Changes to an antibody Fv against an HTH cro/C1-type domain-containing protein

The target is an HTH cro/C1-type domain-containing protein from Bacillota: MAGYNKFKGFLVERGIRQQEIADLLGMNRTRVNLILNGQQGKDFKVHEVNKICEYLNISADKYFFNQKVSI

The starting Fv, with each chain numbered sequentially: VH: EVQLVESGGGLVQPGGSLRLSCAASEFLSSYSDMSWVRQAPGKGLEWVSVIDFLGKIYYADSVKGRFTISRDNSKNTLYLQMNSLRAEDTGVYYCARGTRGKFKYWGQGTLVTVSS VL: DIQMTQSPSSLSASVGDRVTITCQASQDVRLRLNWYQQKPGKAPKLLIFDASELYTGVPSRFSASGSGTDFTFTISSLQPEDIATYYCHQAFSHPWTFGQGTRLEIK

All structures and binding outcomes here are computational predictions, not laboratory measurements.

Design 1. VH Arg100Glu + VL Leu31Ile is predicted to make the Fv bind far worse. In the starting complex, VH Arg100 lies against target Ile16, Tyr55 and Leu56 and forms a salt bridge with Glu20, while VL Leu31 touches target Glu13 and Arg14. The variant cannot be placed reliably. Repulsion between the new glutamate and target Glu20 is a reasonable suspect, though the VL change may contribute.

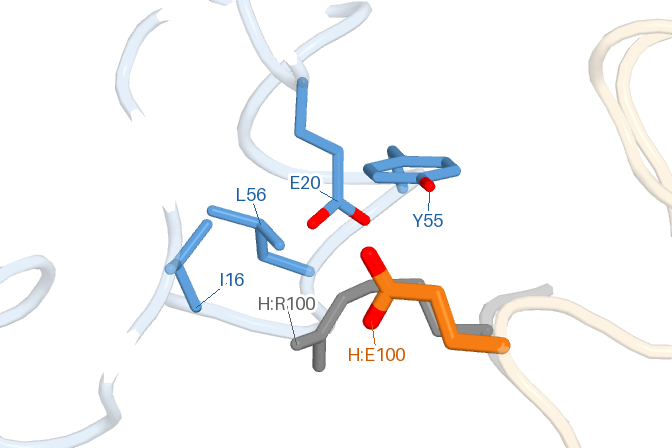
VH Arg100Glu laid onto the parent's pose, with the old side chain gray, the new one orange, and target Ile16, Glu20, Tyr55 and Leu56 blue. Dashes in these pictures mark polar contacts in a single prediction; only those that persist from model to model count as bonds in the text.

Design 2. One would expect VH Thr99Ser + VH Arg100Tyr to bind more tightly than the parent sequence. In CDR-H3, serine keeps threonine's hydrogen bond to the target Tyr55 backbone, and tyrosine packs against target Tyr55 and Leu56 without the salt bridge. VH Asp33 gains a hydrogen bond to target Tyr55, and VH Lys102 shifts from target Asn57 to the Leu56 backbone. The loop may sit better, although neither change can be credited alone. Both are carried forward.

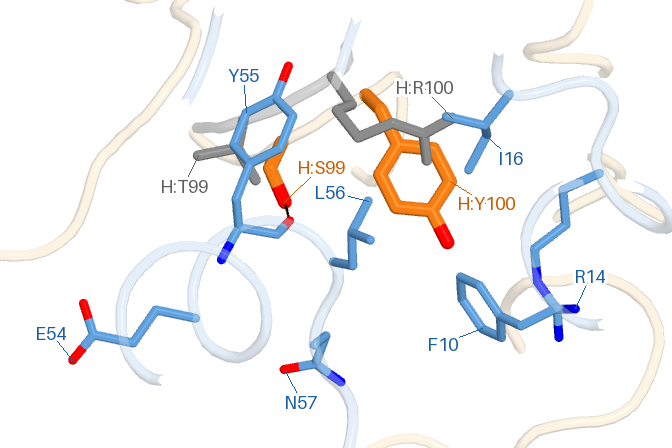
VH Thr99Ser + VH Arg100Tyr, with target residues including Ile16, Tyr55, Leu56 and Asn57.

Design 3. With VH Tyr100Ile + VL Leu31Thr + VL Phe49Met in place, modelled binding is weaker. Isoleucine holds target Tyr55 but loses Leu56, and threonine holds target Glu13 but loses Arg14. Methionine makes fuller contact with target Asn57, apparently too little to offset the packing lost by the two smaller side chains.

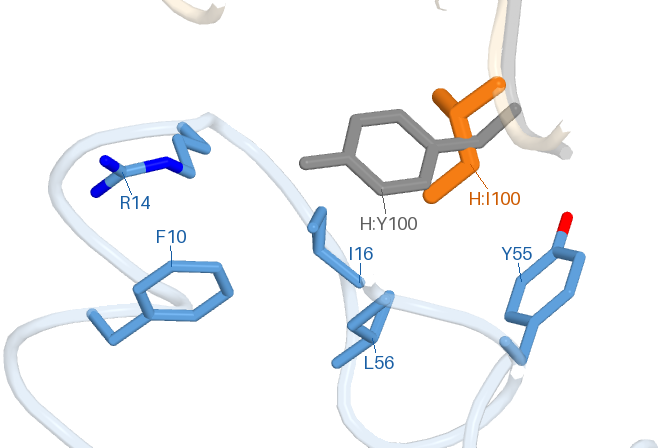
VH Tyr100Ile, with target Phe10, Arg14, Ile16, Tyr55 and Leu56.

Design 4. VL Leu31Pro + VL Phe92Gln lowers the predicted affinity. Proline still touches target Arg14 but loses leucine's backbone hydrogen bond with target Glu13, perhaps because it constrains the loop and lacks an amide hydrogen. Neighbouring VL Arg30 lets go of target Val12 and Arg14. The glutamine gives up only a glancing contact, so a disturbed CDR-L1 seems the likelier cause.

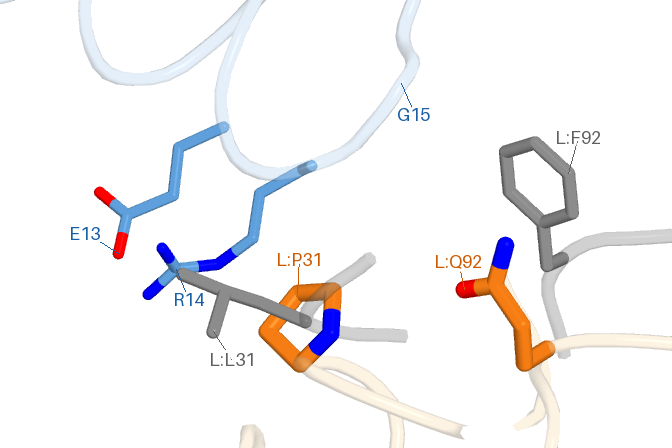
VL Leu31Pro + VL Phe92Gln, with target Glu13, Arg14 and Gly15.

Design 5. VL Arg30Val + VL Leu31Asn is expected to bind much more weakly than the parent sequence. The original pair hydrogen-bonds to the target backbone at Val12 and Glu13 and packs around Arg14. No dependable pose emerges for the variant, but valine's short reach and asparagine's polarity could both loosen that grip.

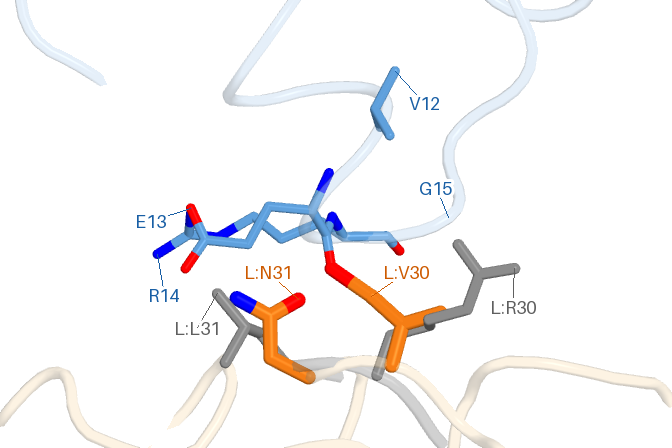
VL Arg30Val + VL Leu31Asn, with target Val12 through Gly15.

Design 6. With VH Tyr100Arg + VH Lys102Gln, predicted binding is about the same, and the parent sequence stays. Arginine recovers the salt bridge to target Glu20 and packs against Ile16 and Tyr55. Glutamine loses lysine's hydrogen bond to the target Leu56 backbone, and VH Asp33 loses its bond to target Tyr55. Gains and losses may simply cancel.

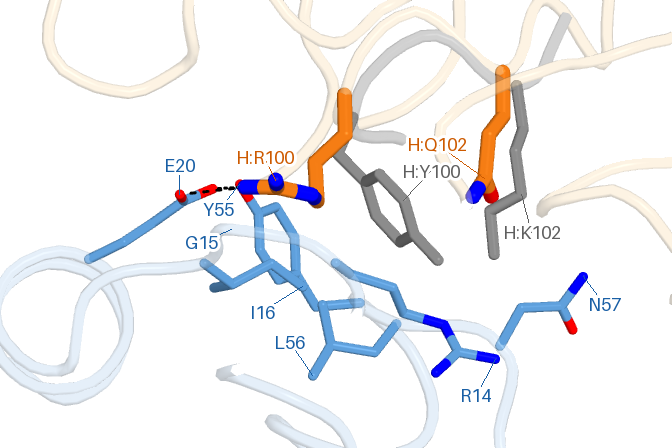
VH Tyr100Arg + VH Lys102Gln, with target residues including Ile16, Glu20, Tyr55, Leu56 and Asn57.

Design 7. VH Asp52Asn + VH Tyr100Arg + VL Leu54Ser makes little difference to computed binding and is not kept. Neither VH position 52 nor VL position 54 holds a steady target contact, before or after. Arginine again trades packing against target Leu56 for Ile16 and the Glu20 salt bridge, suggesting that either side chain can serve in this setting.

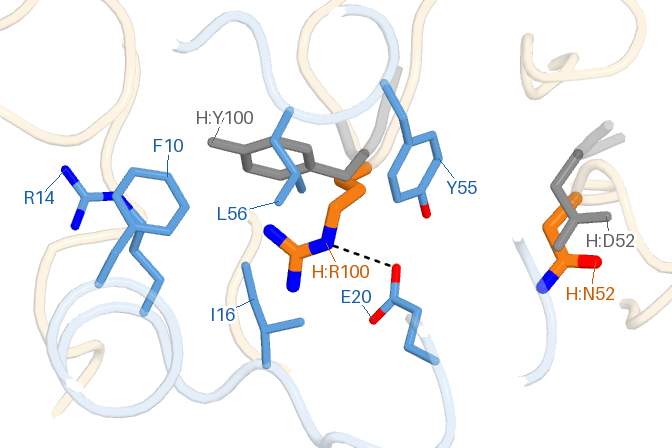
VH Asp52Asn + VH Tyr100Arg, with target residues including Ile16, Glu20, Tyr55 and Leu56.

Design 8. One would expect VH Ser99Asp to bind more weakly than the parent sequence. Aspartate only grazes target Tyr55 and loses the hydrogen bond to its backbone, plausibly because a carboxylate cannot donate one as a hydroxyl does. The links from VH Asp33 to target Tyr55 and from VH Lys56 to target Asp23 also disappear.

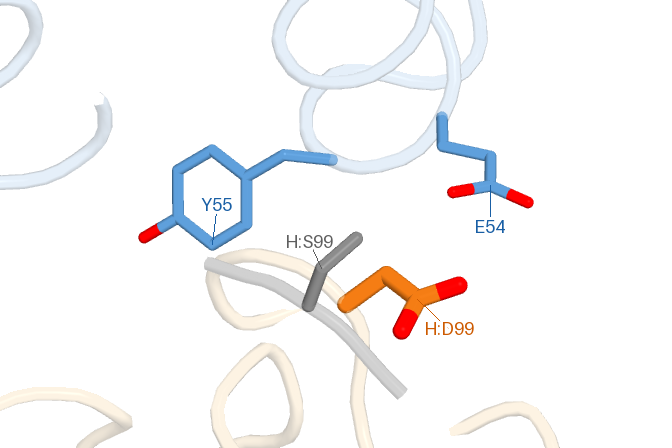
VH Ser99Asp, with target Glu54 and Tyr55.

Design 9. With VH Ser30Arg + VL Asp50Gly in place, the Fv is predicted to bind far worse. VH Ser30 has no steady contact, whereas VL Asp50 packs against target Arg14 and pairs with its charge. Removing that side chain may leave the target arginine unsupported, but the variant's pose is too uncertain to confirm this or to clear the VH change.

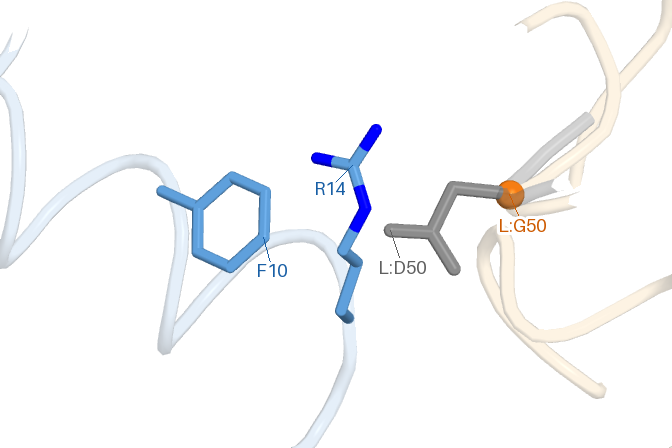
VL Asp50Gly, with target Phe10 and Arg14.

Design 10. VH Ser99Lys + VL Arg32Lys + VL Asp50Phe makes modelled binding much weaker. Both VL positions touch target Arg14 in the parent, and the VH change puts a long cation where a small hydroxyl meets target Tyr55. Two contact regions are altered at once, and without a reliable pose their effects cannot be separated.

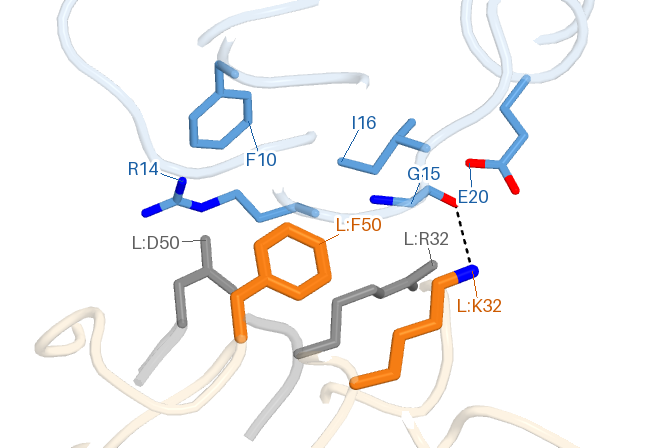
VL Arg32Lys + VL Asp50Phe, with target Phe10, Arg14, Gly15, Ile16 and Glu20.

Design 11. VH Ser30Tyr is expected to bind about as tightly as the parent sequence and is not kept. Neither side chain steadily engages the target, which probably explains why the extra bulk is tolerated. VL Arg32 picks up a hydrogen bond to the target Arg14 backbone without evident benefit.

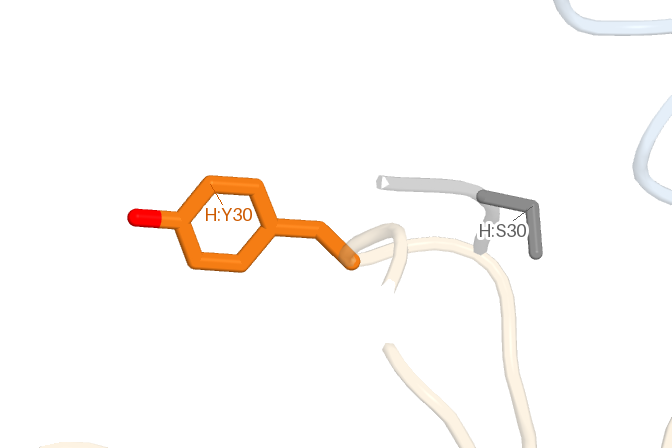
VH Ser30Tyr, with the old binder laid onto the new pose and no target residue close enough to draw.

Design 12. With VH Ser99Ile + VL Arg30Tyr, predicted binding is weaker. Isoleucine still lies against target Tyr55, and tyrosine spreads over target Glu13, Arg14 and Gly15, but the hydrogen bonds to the target backbone at Tyr55 and Val12 are gone. Packing by these replacements seems insufficient compensation.

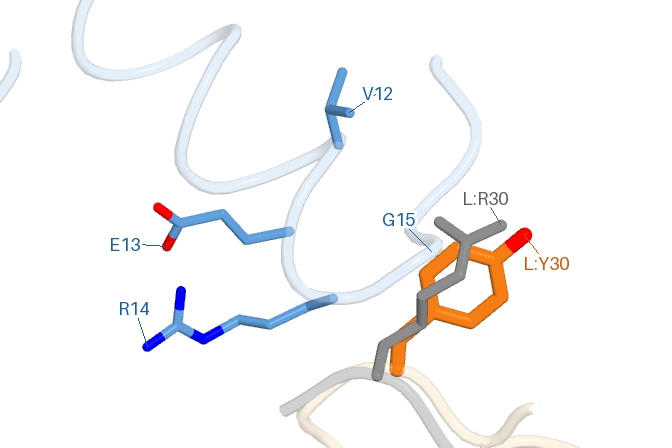
VL Arg30Tyr, with target Val12 through Gly15.

Design 13. VH Ser99Thr + VL Arg30Gly + VL Asp50Lys sharply reduces the computed affinity. The variant has no trustworthy pose. Threonine makes the same contacts as serine in the starting Fv, so suspicion falls on VL: glycine removes a side chain from beside target Val12 and Arg14, and lysine brings a positive charge up to that same arginine.

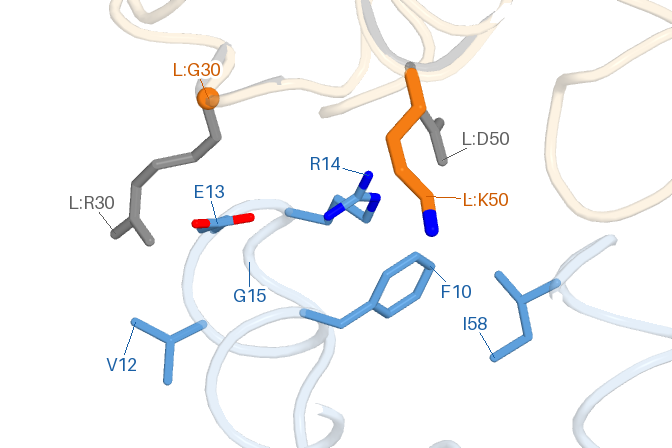
VL Arg30Gly + VL Asp50Lys laid onto the parent's pose, with target residues including Phe10, Val12, Glu13 and Arg14.

Design 14. One would expect VH Asp33Arg + VL Arg30Ser + VL Phe49Leu to bind more weakly than the parent sequence. The original residues respectively bond to target Tyr55, bond to the target Val12 backbone and brush target Asn57. The new arginine might crowd the interface, or serine might fall short, but the modelled placement is too uncertain to decide.

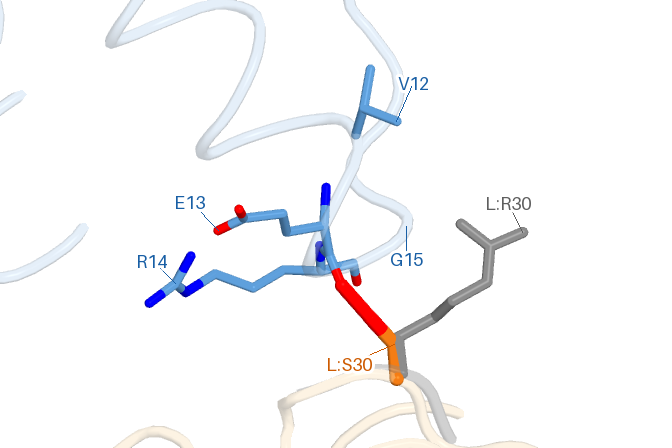
VL Arg30Ser, with target Val12 through Gly15.

Design 15. With VH Phe53Asp + VL Asp50Ser in place, predicted binding is far worse. VH Phe53 covers target Leu24 and Tyr55, a largely hydrophobic patch where a carboxylate would probably be costly to bury. Serine also cannot form the salt bridge that VL Asp50 makes with target Arg14. The variant finds no convincing pose, and either change could contribute.

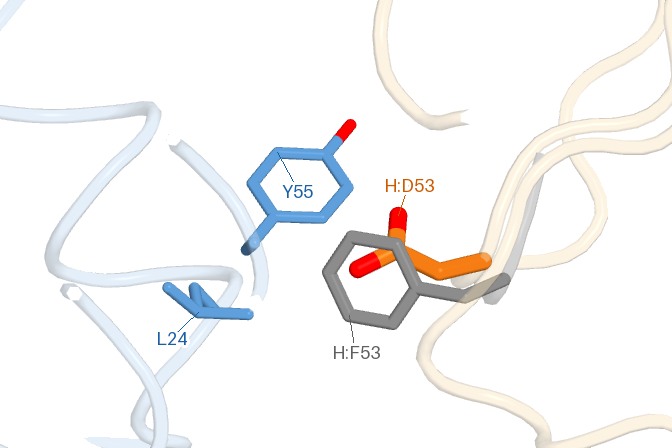
VH Phe53Asp laid onto the parent's pose, with target Leu24 and Tyr55.

Design 16. VH Ile57Thr is predicted to improve binding and is carried forward. This CDR-H2 position has no steady target contact with either side chain. Elsewhere, VH Tyr31 regains packing against target Leu24, VL Arg32 bonds to the target Arg14 backbone, and VH Lys56 loses its salt bridge to target Asp23. The effect is presumably indirect, and the contacts do not clearly explain it.

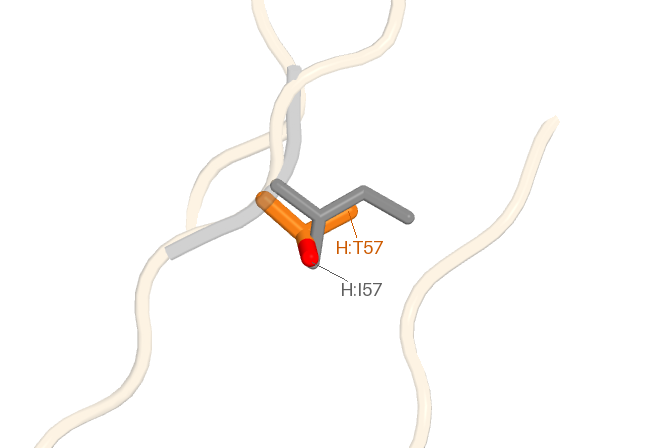
VH Ile57Thr, with no target residue close enough to draw.

Design 17. VH Ser99Thr + VH Tyr100Arg + VH Lys102Arg is expected to bind much more weakly than the parent sequence. VH Tyr100 now packs against target Ile16, Tyr55 and Leu56 and hydrogen-bonds to Glu20, and arginine keeps those partners. The other two replacements retain their bonds to the target backbone. VH Asp33 loses target Tyr55 and VL Arg30 loses target Val12, hinting at a shifted fit, but the local contacts hardly account for so large a drop.

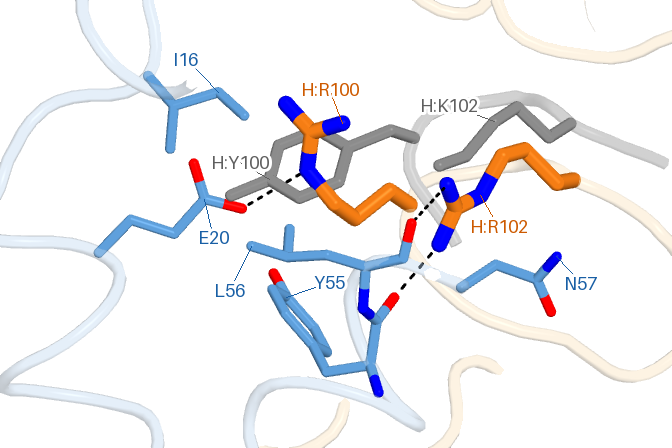
VH Tyr100Arg + VH Lys102Arg, with target Ile16, Glu20, Tyr55, Leu56 and Asn57.

Design 18. With VH Asp33Ala + VH Leu54Lys + VL Asp50Trp, modelled binding is tighter, and all three changes are kept. Tryptophan gives up the salt bridge to target Arg14 but packs across Phe10, Arg14 and Ile16 and hydrogen-bonds to the target Leu56 backbone. Lysine keeps leucine's contact with target Asp23 and adds a salt bridge. Alanine no longer reaches target Tyr55, VH Ser99 loses its hydrogen bond, and VH Lys102 moves back to target Asn57. The new contacts plausibly outweigh the losses, though no change is tested alone.

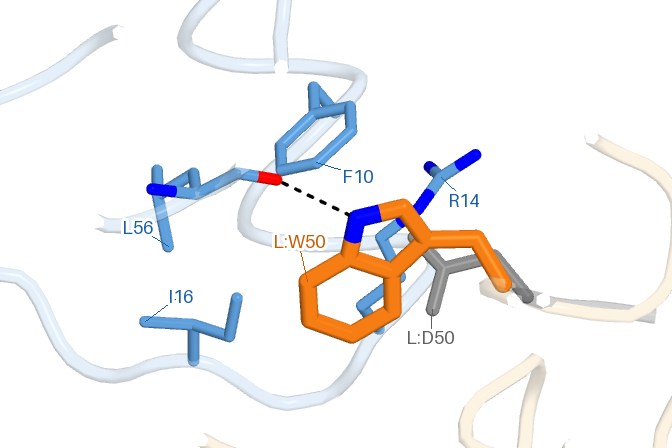
VL Asp50Trp, with target Phe10, Arg14, Ile16 and Leu56.

Design 18 is the best overall, carrying VH Asp33Ala + VH Leu54Lys + VH Ile57Thr + VH Thr99Ser + VH Arg100Tyr + VL Asp50Trp. It is predicted to bind far better than the starting Fv, with moderate confidence in the modelled interface.

Its sequence: VH: EVQLVESGGGLVQPGGSLRLSCAASEFLSSYSAMSWVRQAPGKGLEWVSVIDFKGKTYYADSVKGRFTISRDNSKNTLYLQMNSLRAEDTGVYYCARGSYGKFKYWGQGTLVTVSS VL: DIQMTQSPSSLSASVGDRVTITCQASQDVRLRLNWYQQKPGKAPKLLIFWASELYTGVPSRFSASGSGTDFTFTISSLQPEDIATYYCHQAFSHPWTFGQGTRLEIK

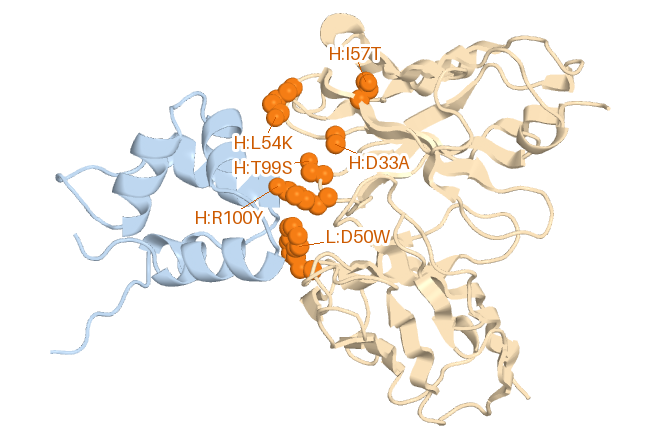
The whole final complex, with the target pale blue, the Fv pale orange and the side chains that differ from the start as orange spheres.

The predictions favor a binder that holds the regions around both target Tyr55 and target Arg14. On the Tyr55 side, that means aromatic packing from VH Tyr31 and VH Phe53, a small hydroxyl side chain at VH 99, and a residue at VH 100 that covers target Ile16 and Leu56 while offering a polar tip to Glu20. Tyrosine does this, and arginine serves in some combinations. At the edges, VH Lys54 pairs with target Asp23 and VH Lys102 bonds to target Asn57, while VH Thr57 is favored without direct contact.

On the Arg14 side, the predictions favor keeping VL Arg30, Leu31 and Arg32 along target Val12 to Gly15, with tryptophan at VL 50 supplying a broad face and a hydrogen-bond donor. A salt bridge is dispensable there, yet designs with glycine, serine, lysine or phenylalanine all fare far worse, always alongside other changes. The clearest thing to avoid is aspartate at VH 99. Combined changes also argue, less directly, against acids at VH 53 and VH 100, bulky residues at VH 99, and replacing VL Arg30 or VL Leu31.